# Antibody substitutions against a bacterial DUF5615 domain-containing protein

The target, a bacterial DUF5615 domain-containing protein: MPLMKRLRQMRILLDENFPLDFVKLCVADKMTVLYVHSLGWSGVKNGDLLRRAANVCEVFVTLDRNLEFQQNIKVLPFGVVVLCARSNRIADLAPHIDSLLKAASRVRLGKVEHVGRISAA

The starting antibody Fv, numbered sequentially along each chain: VH: QVQLVQSGAEVKKPGASVKVSCKASGYISDNFRMHWVRQAPGQGLEWMGYITLKLGFINYHQNFKDRVTMTRDTSISTAYMELSRLRSDDTAVYYCARMPTGTDRDPGPYPWGQGTTVTVSS VL: DIVMSQSPSSLSASVGDRVTITCKSSQSLYLSEYKKNVLAWYQQKPGKSPKLLIYWASSRQSGVPDRFSGSGSGTDFTLTISSLQPEDFATYYCQQYLNDYTFGQGTKLEIK

In silico complex, binder last:
């Protein structure tokens, strides 16, 4: 049904290192958020995780700043957003929600967008 | 509309390699995935993997990882599947296809190629 | 790998019959955030390429007659043909597409 397709939301997958409370705060018009833990994919190695992500999301969101140096992002059939935060605590992640969701909405397949800044401890 | 047209039938000896081509015509999206599936005589469908036509992302089924090579030529919208060290049980019809994904925002079309018969005999 | 098991392996039926074919997966195919199951059904006639009938467990592909319907969730799925037509005698395959692509072994539907 073309109308139902037009109402479909962008599928975004958050890696296992995001706390559930943060995942629940990631709400945006025309976005549906999946979580690696709720798929039963905890502990899956990055290469296999990216192959699985290809089947379920258009954007993969990660706290792992090393992913793009360990994996060939340029060939991926989805976009990647890397959130650069001080920690995975909700207080360090929540200020970046709007920037994260905006980056997710614009990132193109095979590309990486970085959100946030690394602050000195 | 997208049509998938495959190369012709092949007869090979054990130990050889075969390279099957699949040309996509019509509109090709940035995330167009060309899947390869084989079917031995009288048997079911066996998924071998896929390659994305534009960027070249590859997902091989583990059973074929050591013997299959998937490539593409974006300038002619063509994917290739090469299977090496052929055995008699590689005798099958080999299909290219587009398939749904868990993120499918476009409902199709999901065409299949006409199939390429590969016969491996001593 | 996710294992897909179909039953029956074959069945015979007459034109006009209602037919059900079942498919079971070794893992849940339900994506709760999407409220959808990543399961497809295909039809294949002898000497022809397979044809997609159903995706997302219950969504009919464009051009597929409404006598074909898919149902089920999680690990248990059913393809139903409500009133068999002569052109429906074929082999039917289920397929999961959660983390890779795995087909069931097929169900051959023959004329009685």
């Amino acid at each position: 049904m073309p109308l139902m397709k037009r109402l479909r939301q962008m599928r975004i997958l958050l890696d296992e290192n995001f706390p559930l409370d943060f995942v629940k705060l990631c709400v945006a018009d025309k976005m549906t958020v999946l979580y690696v833990h709720s798929l039963g994919w905890s502990g899956v190695k990055n290469g296999d995780l990216l192959r699985r992500a290809a089947n379920v999301c258009e954007v993969f969101v990660t706290l792992d700043r090393n992913l793009e140096f360990q994996q060939n992002i340029k060939v991926l059939p989805f976009g990647v957003v890397v959130l650069c935060a001080r920690s995975n605590r909700i207080a360090d992640l929540a200020p970046h929600i709007d920037s994260l969701l905006k980056a997710a909405s614009r990132v193109r397949l095979g590309k990486v967008e970085h959100v946030g800044r690394i602050s000195a401890a | 509309q997208v049509q998938l047209v495959q190369s012709g039938a092949e007869v090979k000896k054990p130990g050889a390699s075969v390279k099957v081509s699949c040309k996509a015509s019509g509109y090709i999206s940035d995330n167009f995935r060309m899947h390869w599936v084989r079917q031995a005589p009288g048997q079911g469908l066996e998924w071998m993997g896929y390659i994305t036509l534009k960027l070249g992302f590859i997902n091989y089924h583990q059973n074929f990882k050591d013997r299959v090579t998937m490539t593409r030529d974006t300038s002619i919208s063509t994917a290739y599947m090469e299977l090496s060290r052929l055995r008699s049980d590689d005798t099958a019809v080999y299909y290219c296809a587009r398939m749904p994904t868990g993120t499918d925002r476009d409902p199709g079309p999901y065409p299949w190629g006409q199939g390429t018969t590969v016969t491996v005999s001593s | 790998d996710i294992v897909m098991s179909q039953s029956p392996s074959s069945l015979s039926a007459s034109v006009g019959d209602r037919v059900t074919i079942t498919c079971k997966s070794s893992q849940s195919l339900y994506l709760s955030e999407y409220k959808k199951n990543v399961l497809a059904w295909y039809q294949q006639k002898p000497g022809k390429s397979p044809k997609l009938l159903i995706y997302w467990a219950s969504s009919r592909q464009s051009g597929v007659p409404d006598r074909f319907s898919g149902s089920g969730s999680g690990t248990d799925f059913t393809l139903t043909i409500s009133s068999l037509q002569p052109e429906d005698f074929a082999t039917y395959y289920c397929q999961q597409y959660l983390n890779d692509y795995t087909f069931g072994q097929g169900t051959k539907l023959e004329i009685k």

All structures and binding effects described here were computed, and none was measured.

## CDR-H3 and the light-chain loops

The first mutant combined VH glycine 102 to alanine in CDR-H3 with VL glutamate 33 to arginine in CDR-L1, and predicted binding was far weaker. The glycine had shared a backbone hydrogen bond with target Asn55, while the glutamate had touched target Val33 and Leu34 and hydrogen-bonded to Ser38. No reliable pose emerged, so neither the added methyl group nor the reversed charge could be singled out. The starting design remained the reference, the basis for comparison and further substitution.

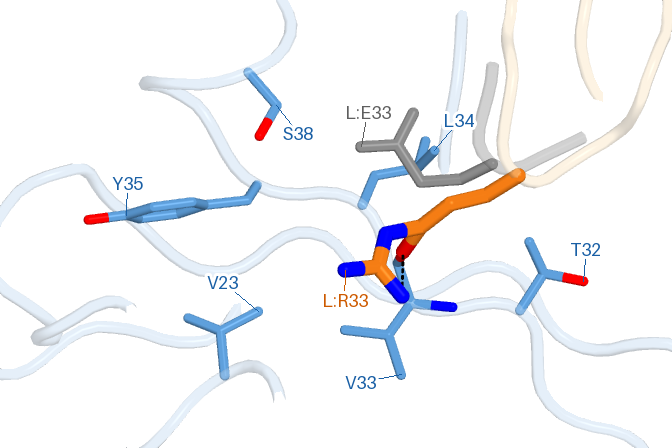
VL glutamate 33 to arginine near target Val33, Leu34 and Ser38, with the old side chain gray, the new one orange and target residues blue. Dashes in these pictures mark polar contacts in a single prediction; the text goes by what most predictions agree on, which may be fewer bonds.

VL asparagine 99 to valine, in CDR-L3, scored far above the reference and replaced it. Valine kept the contact with target Arg52 and the backbone hydrogen bond to Asn55, and also rested against Trp41. Reaching that aromatic ring probably helped. Elsewhere, VH Phe57 gained contact with target Ala54, while VL Leu98 lost its backbone bond to target Asn55.

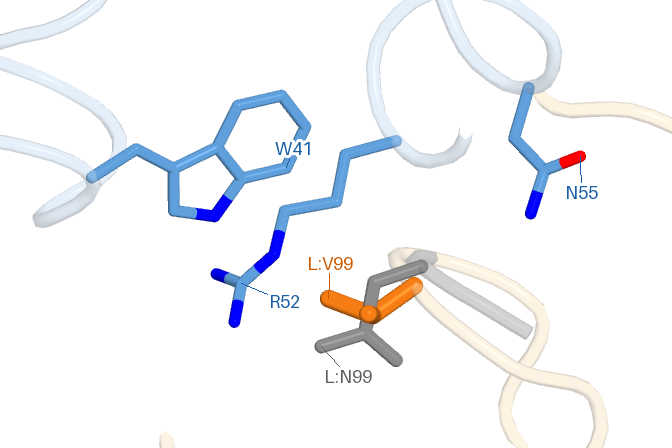
VL asparagine 99 to valine, with target Trp41, Arg52 and Asn55.

Next door, VL leucine 98 to tyrosine was predicted to weaken binding. Tyrosine preserved leucine's packing against target Trp41 and added hydrogen bonds to Trp41 and Asn55. However, VL Glu33 lost target Val33 and Ser38, and VL Val99 lost its bond to target Asn55. The larger ring may have gained its contacts at its neighbours' expense, and leucine stayed.

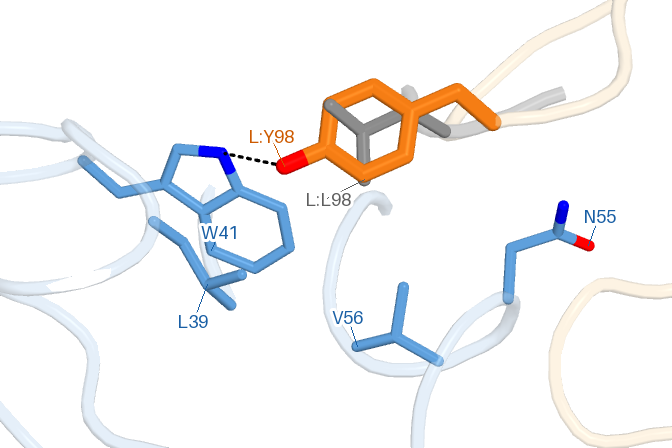
VL leucine 98 to tyrosine, with target Leu39, Trp41, Asn55 and Val56.

With VL leucine 31 to tryptophan, in CDR-L1, the modelled interface deteriorated sharply. Leucine had only grazed target Leu39 and Val56, and the mutant could not be placed reliably. Perhaps the bulky indole did not fit, since sparse contact need not mean spare room. The reference stood.

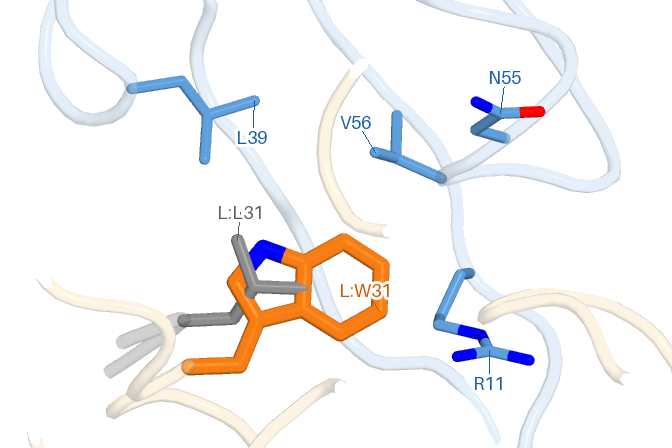
VL leucine 31 to tryptophan, with target Arg11, Leu39, Asn55 and Val56.

## Along CDR-L1

A mutant pairing VL tyrosine 34 to isoleucine with VL lysine 36 to glutamine was predicted to bind better, and became the reference. Tyrosine had contacted target Arg11, Thr32 and Leu34 and hydrogen-bonded to the Val56 backbone. Isoleucine kept only Thr32, but its backbone bonded to target Arg6. Glutamine reached target Leu3, where lysine had lacked a steady partner.

VL Trp56 also met target Leu7, and VH Arg105 met target Arg8, although VL Lys35 came near the like-charged target Arg6. Removing a positive charge may have eased the approach to this basic N-terminal helix, but neither substitution was tested alone.

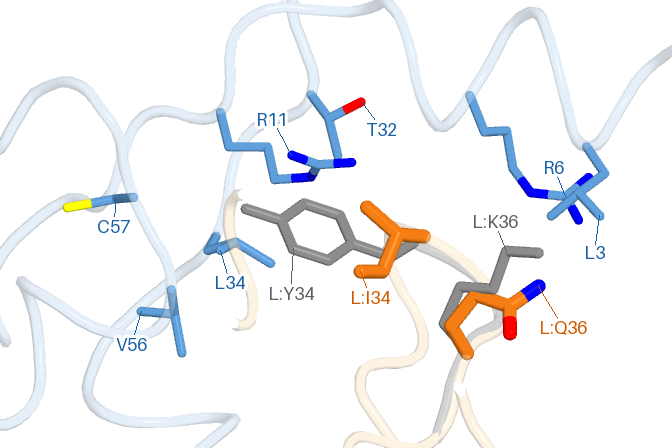
VL tyrosine 34 to isoleucine and lysine 36 to glutamine, with target Leu3, Arg6, Arg11 and Thr32.

VL valine 38 to phenylalanine improved the modelled interface and was carried forward. Valine had made no consistent contact, whereas the longer aromatic side chain reached target Val56, plausibly covering nonpolar surface. VL Leu31, Ile34 and Tyr97 gained contacts with target Leu39, Arg11 and Asn55, respectively. These gains apparently outweighed the contacts lost between VL Glu33, Leu98 and Val99 and target Ser38, Trp41 and Asn55, respectively.

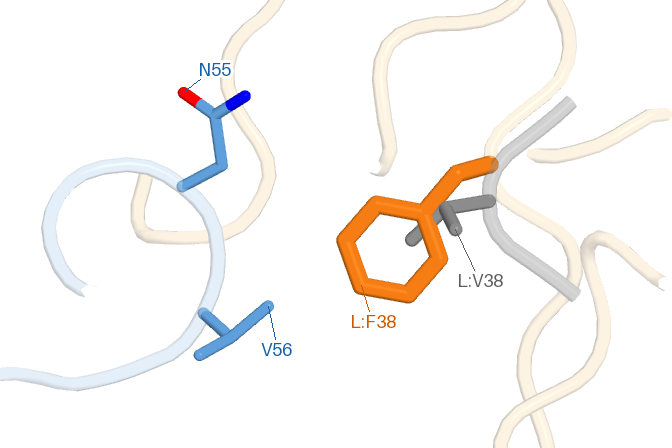
VL valine 38 to phenylalanine, with target Asn55 and Val56.

## CDR-H2 and CDR-L3

Together, VH asparagine 59 to methionine in CDR-H2 and VL leucine 98 to asparagine in CDR-L3 scored below the reference and were dropped. Both positions kept their target partners, Arg51 and Asn55 respectively. Elsewhere, VH Phe57 replaced VH Arg33 in packing against target Ala54, while VL Leu31 and Phe38 lost target Leu39 and Val56. That loss of hydrophobic packing may have mattered, though either substitution could have caused it.

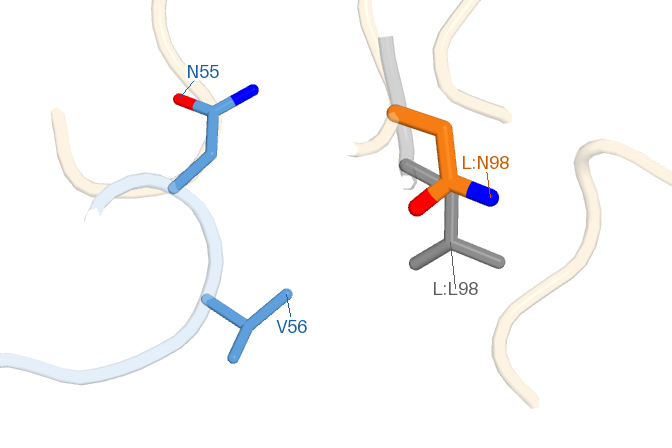
VL leucine 98 to asparagine, with target Asn55 and Val56.

## Around the target's N-terminal helix

VL lysine 35 to tyrosine, in CDR-L1, left predicted binding about the same. Lysine had held no steady contact, and tyrosine lay against target Leu3 and Arg6. The added packing brought no clear benefit, so lysine stayed.

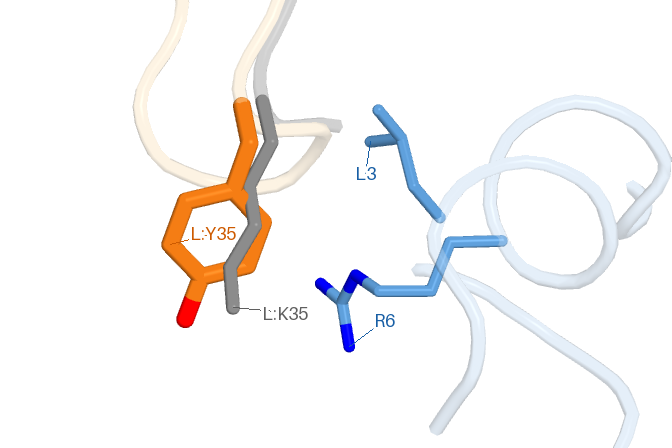
VL lysine 35 to tyrosine, with target Leu3 and Arg6.

In CDR-H3, VH glycine 102 to aspartate with VH arginine 105 to glutamine scored level with the reference. Aspartate formed salt bridges with target Arg8 and Arg11 but lost glycine's backbone bond to Asn55. Glutamine kept arginine's hydrogen bond to the target Arg8 backbone and added contacts with Arg6 and Leu7. The lost bond and the cost of stripping water from charges may have offset these gains. Neither substitution was kept.

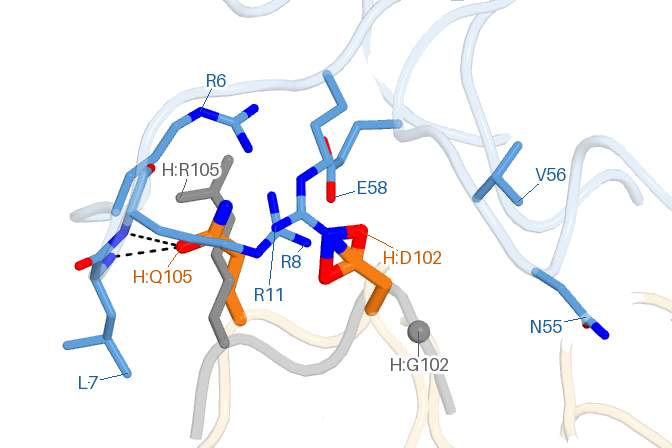
VH glycine 102 to aspartate and arginine 105 to glutamine, with target Arg6, Leu7, Arg8, Arg11 and Asn55.

When VH arginine 105 to glycine accompanied VL phenylalanine 38 to isoleucine, predicted binding was weaker. Glycine scarcely reached target Arg8, and isoleucine lost the ring's contact with target Val56. VH Gly102 also lost its bond to target Arg11, and VL Tyr101 separated from target Asn55. Shorter reach at either position could have been responsible, and the reference was retained.

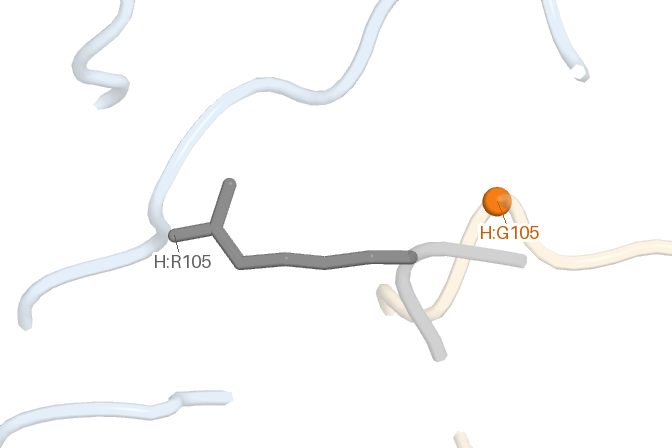
VH arginine 105 to glycine, with the old binder overlaid on the new pose and no target residue near enough to draw.

## The loops around target Trp41, Asn55 and Arg6

VL valine 99 to threonine made little difference to predicted binding and was not adopted. Threonine, similarly branched and sized, touched target Trp41 and Arg52 as valine had, suggesting that a hydroxyl was tolerated here.

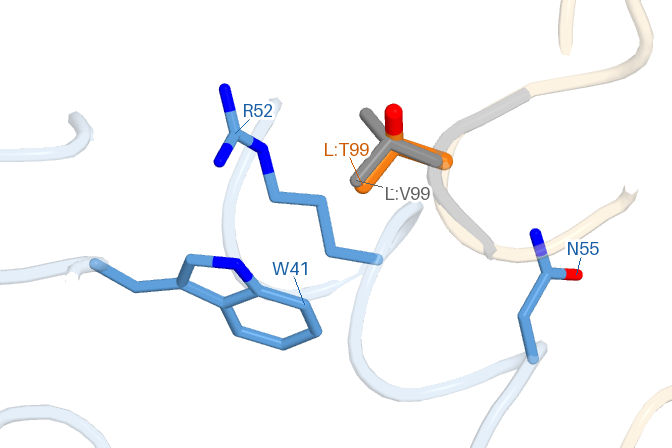
VL valine 99 to threonine, with target Trp41, Arg52 and Asn55.

The mutant carrying VH threonine 103 to isoleucine, in CDR-H3, was predicted to bind about as well as the reference. Isoleucine retained target Val56 and Cys57, added Glu58 and made a backbone hydrogen bond to Arg11. The contacts did not explain the lack of gain, and threonine remained.

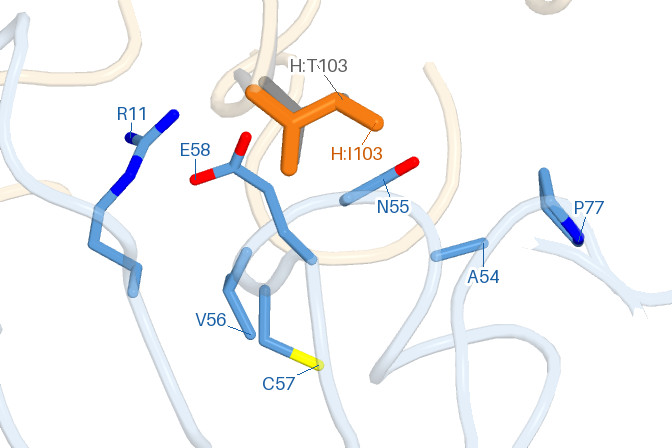
VH threonine 103 to isoleucine, with target Arg11, Val56, Cys57 and Glu58.

After VL lysine 35 to leucine, the modelled interface was no better or worse. Leucine touched target Arg6, which lysine had not steadily done. As with tyrosine, packing here seemed to contribute little, and the reference stood.

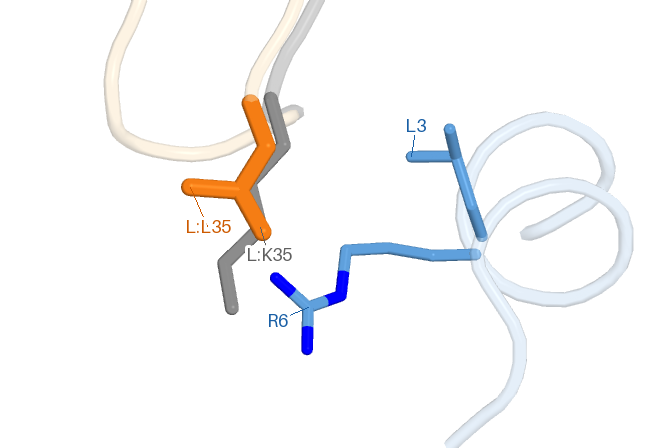
VL lysine 35 to leucine, with target Leu3 and Arg6.

VL tyrosine 101 to phenylalanine, in CDR-L3, scored about even with the reference and was not kept. The ring still rested on target Asn55 but could no longer hydrogen-bond to it, so the hydroxyl appeared dispensable.

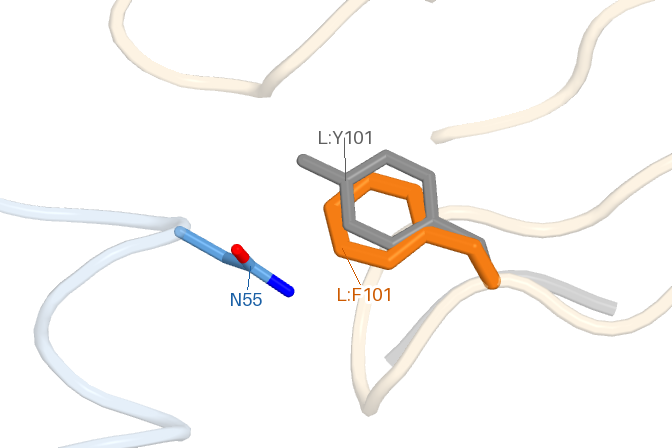
VL tyrosine 101 to phenylalanine, with target Asn55.

With VL valine 99 to glutamine, predicted binding was essentially unchanged. Glutamine kept target Arg52 and exchanged packing against Trp41 for a hydrogen bond, while VL Tyr101 lost its packing against target Asn55. Valine stayed. Valine, threonine and glutamine all reached target Trp41, unlike the original asparagine, suggesting that this contact mattered more than hydrophobicity itself.

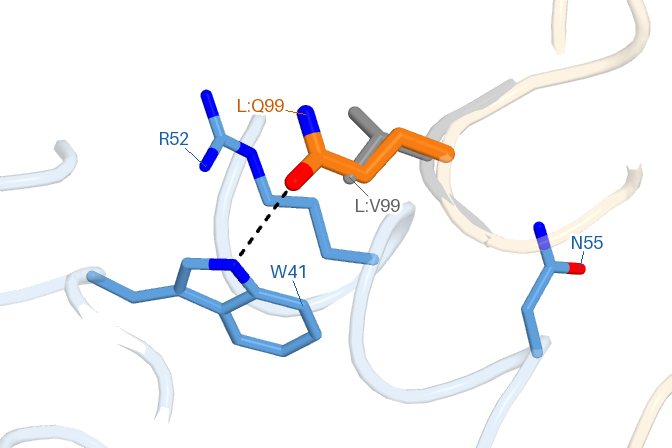
VL valine 99 to glutamine, with target Trp41, Arg52 and Asn55.

## The whole interface

The best design carried VL tyrosine 34 to isoleucine, lysine 36 to glutamine, valine 38 to phenylalanine and asparagine 99 to valine. It had a confidently modelled interface and was predicted to bind far better than the start.

Its sequence: VH: QVQLVQSGAEVKKPGASVKVSCKASGYISDNFRMHWVRQAPGQGLEWMGYITLKLGFINYHQNFKDRVTMTRDTSISTAYMELSRLRSDDTAVYYCARMPTGTDRDPGPYPWGQGTTVTVSS VL: DIVMSQSPSSLSASVGDRVTITCKSSQSLYLSEIKQNFLAWYQQKPGKSPKLLIYWASSRQSGVPDRFSGSGSGTDFTLTISSLQPEDFATYYCQQYLVDYTFGQGTKLEIK

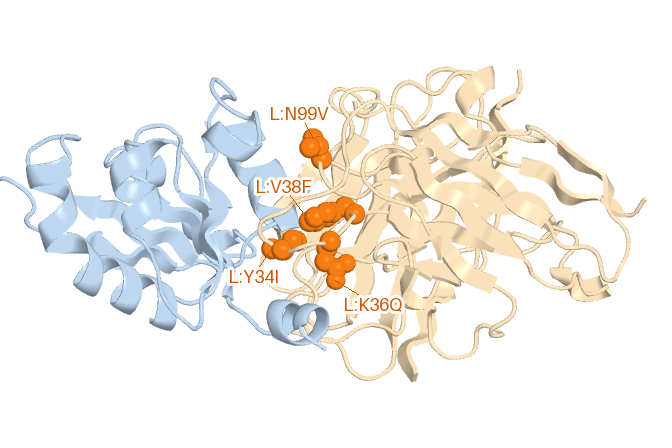
The final complex, with the target pale blue, the binder pale orange and side chains that differ from the start as orange spheres.

The predictions favored a binder that surrounded target Asn55 with hydrogen bonds, from VH Arg33, VL Tyr101 and the backbones of VH Gly102, VL Tyr97 and VL Leu98. Nearby, the nonpolar VH Leu55 and Phe57 covered the patch around target Val75, though neither was varied.

The clearest preferences were for a side chain at VL 99 that reached target Trp41 and an aromatic ring at VL 38 against target Val56. Nonpolar VL Ile34 and neutral VL Gln36 were favored as a pair, while VL 35, VL 101 and VH 103 tolerated the alternatives tried.

The predictions argued against bulky rings in place of leucine at VL 31 and VL 98. They also disfavored three combinations: VH Ala102 with VL Arg33, VH Met59 with VL Asn98, and VH Gly105 with VL Ile38. Extra contacts, even salt bridges, did not ensure stronger predicted binding, so each had to be weighed against what the rest of the interface lost.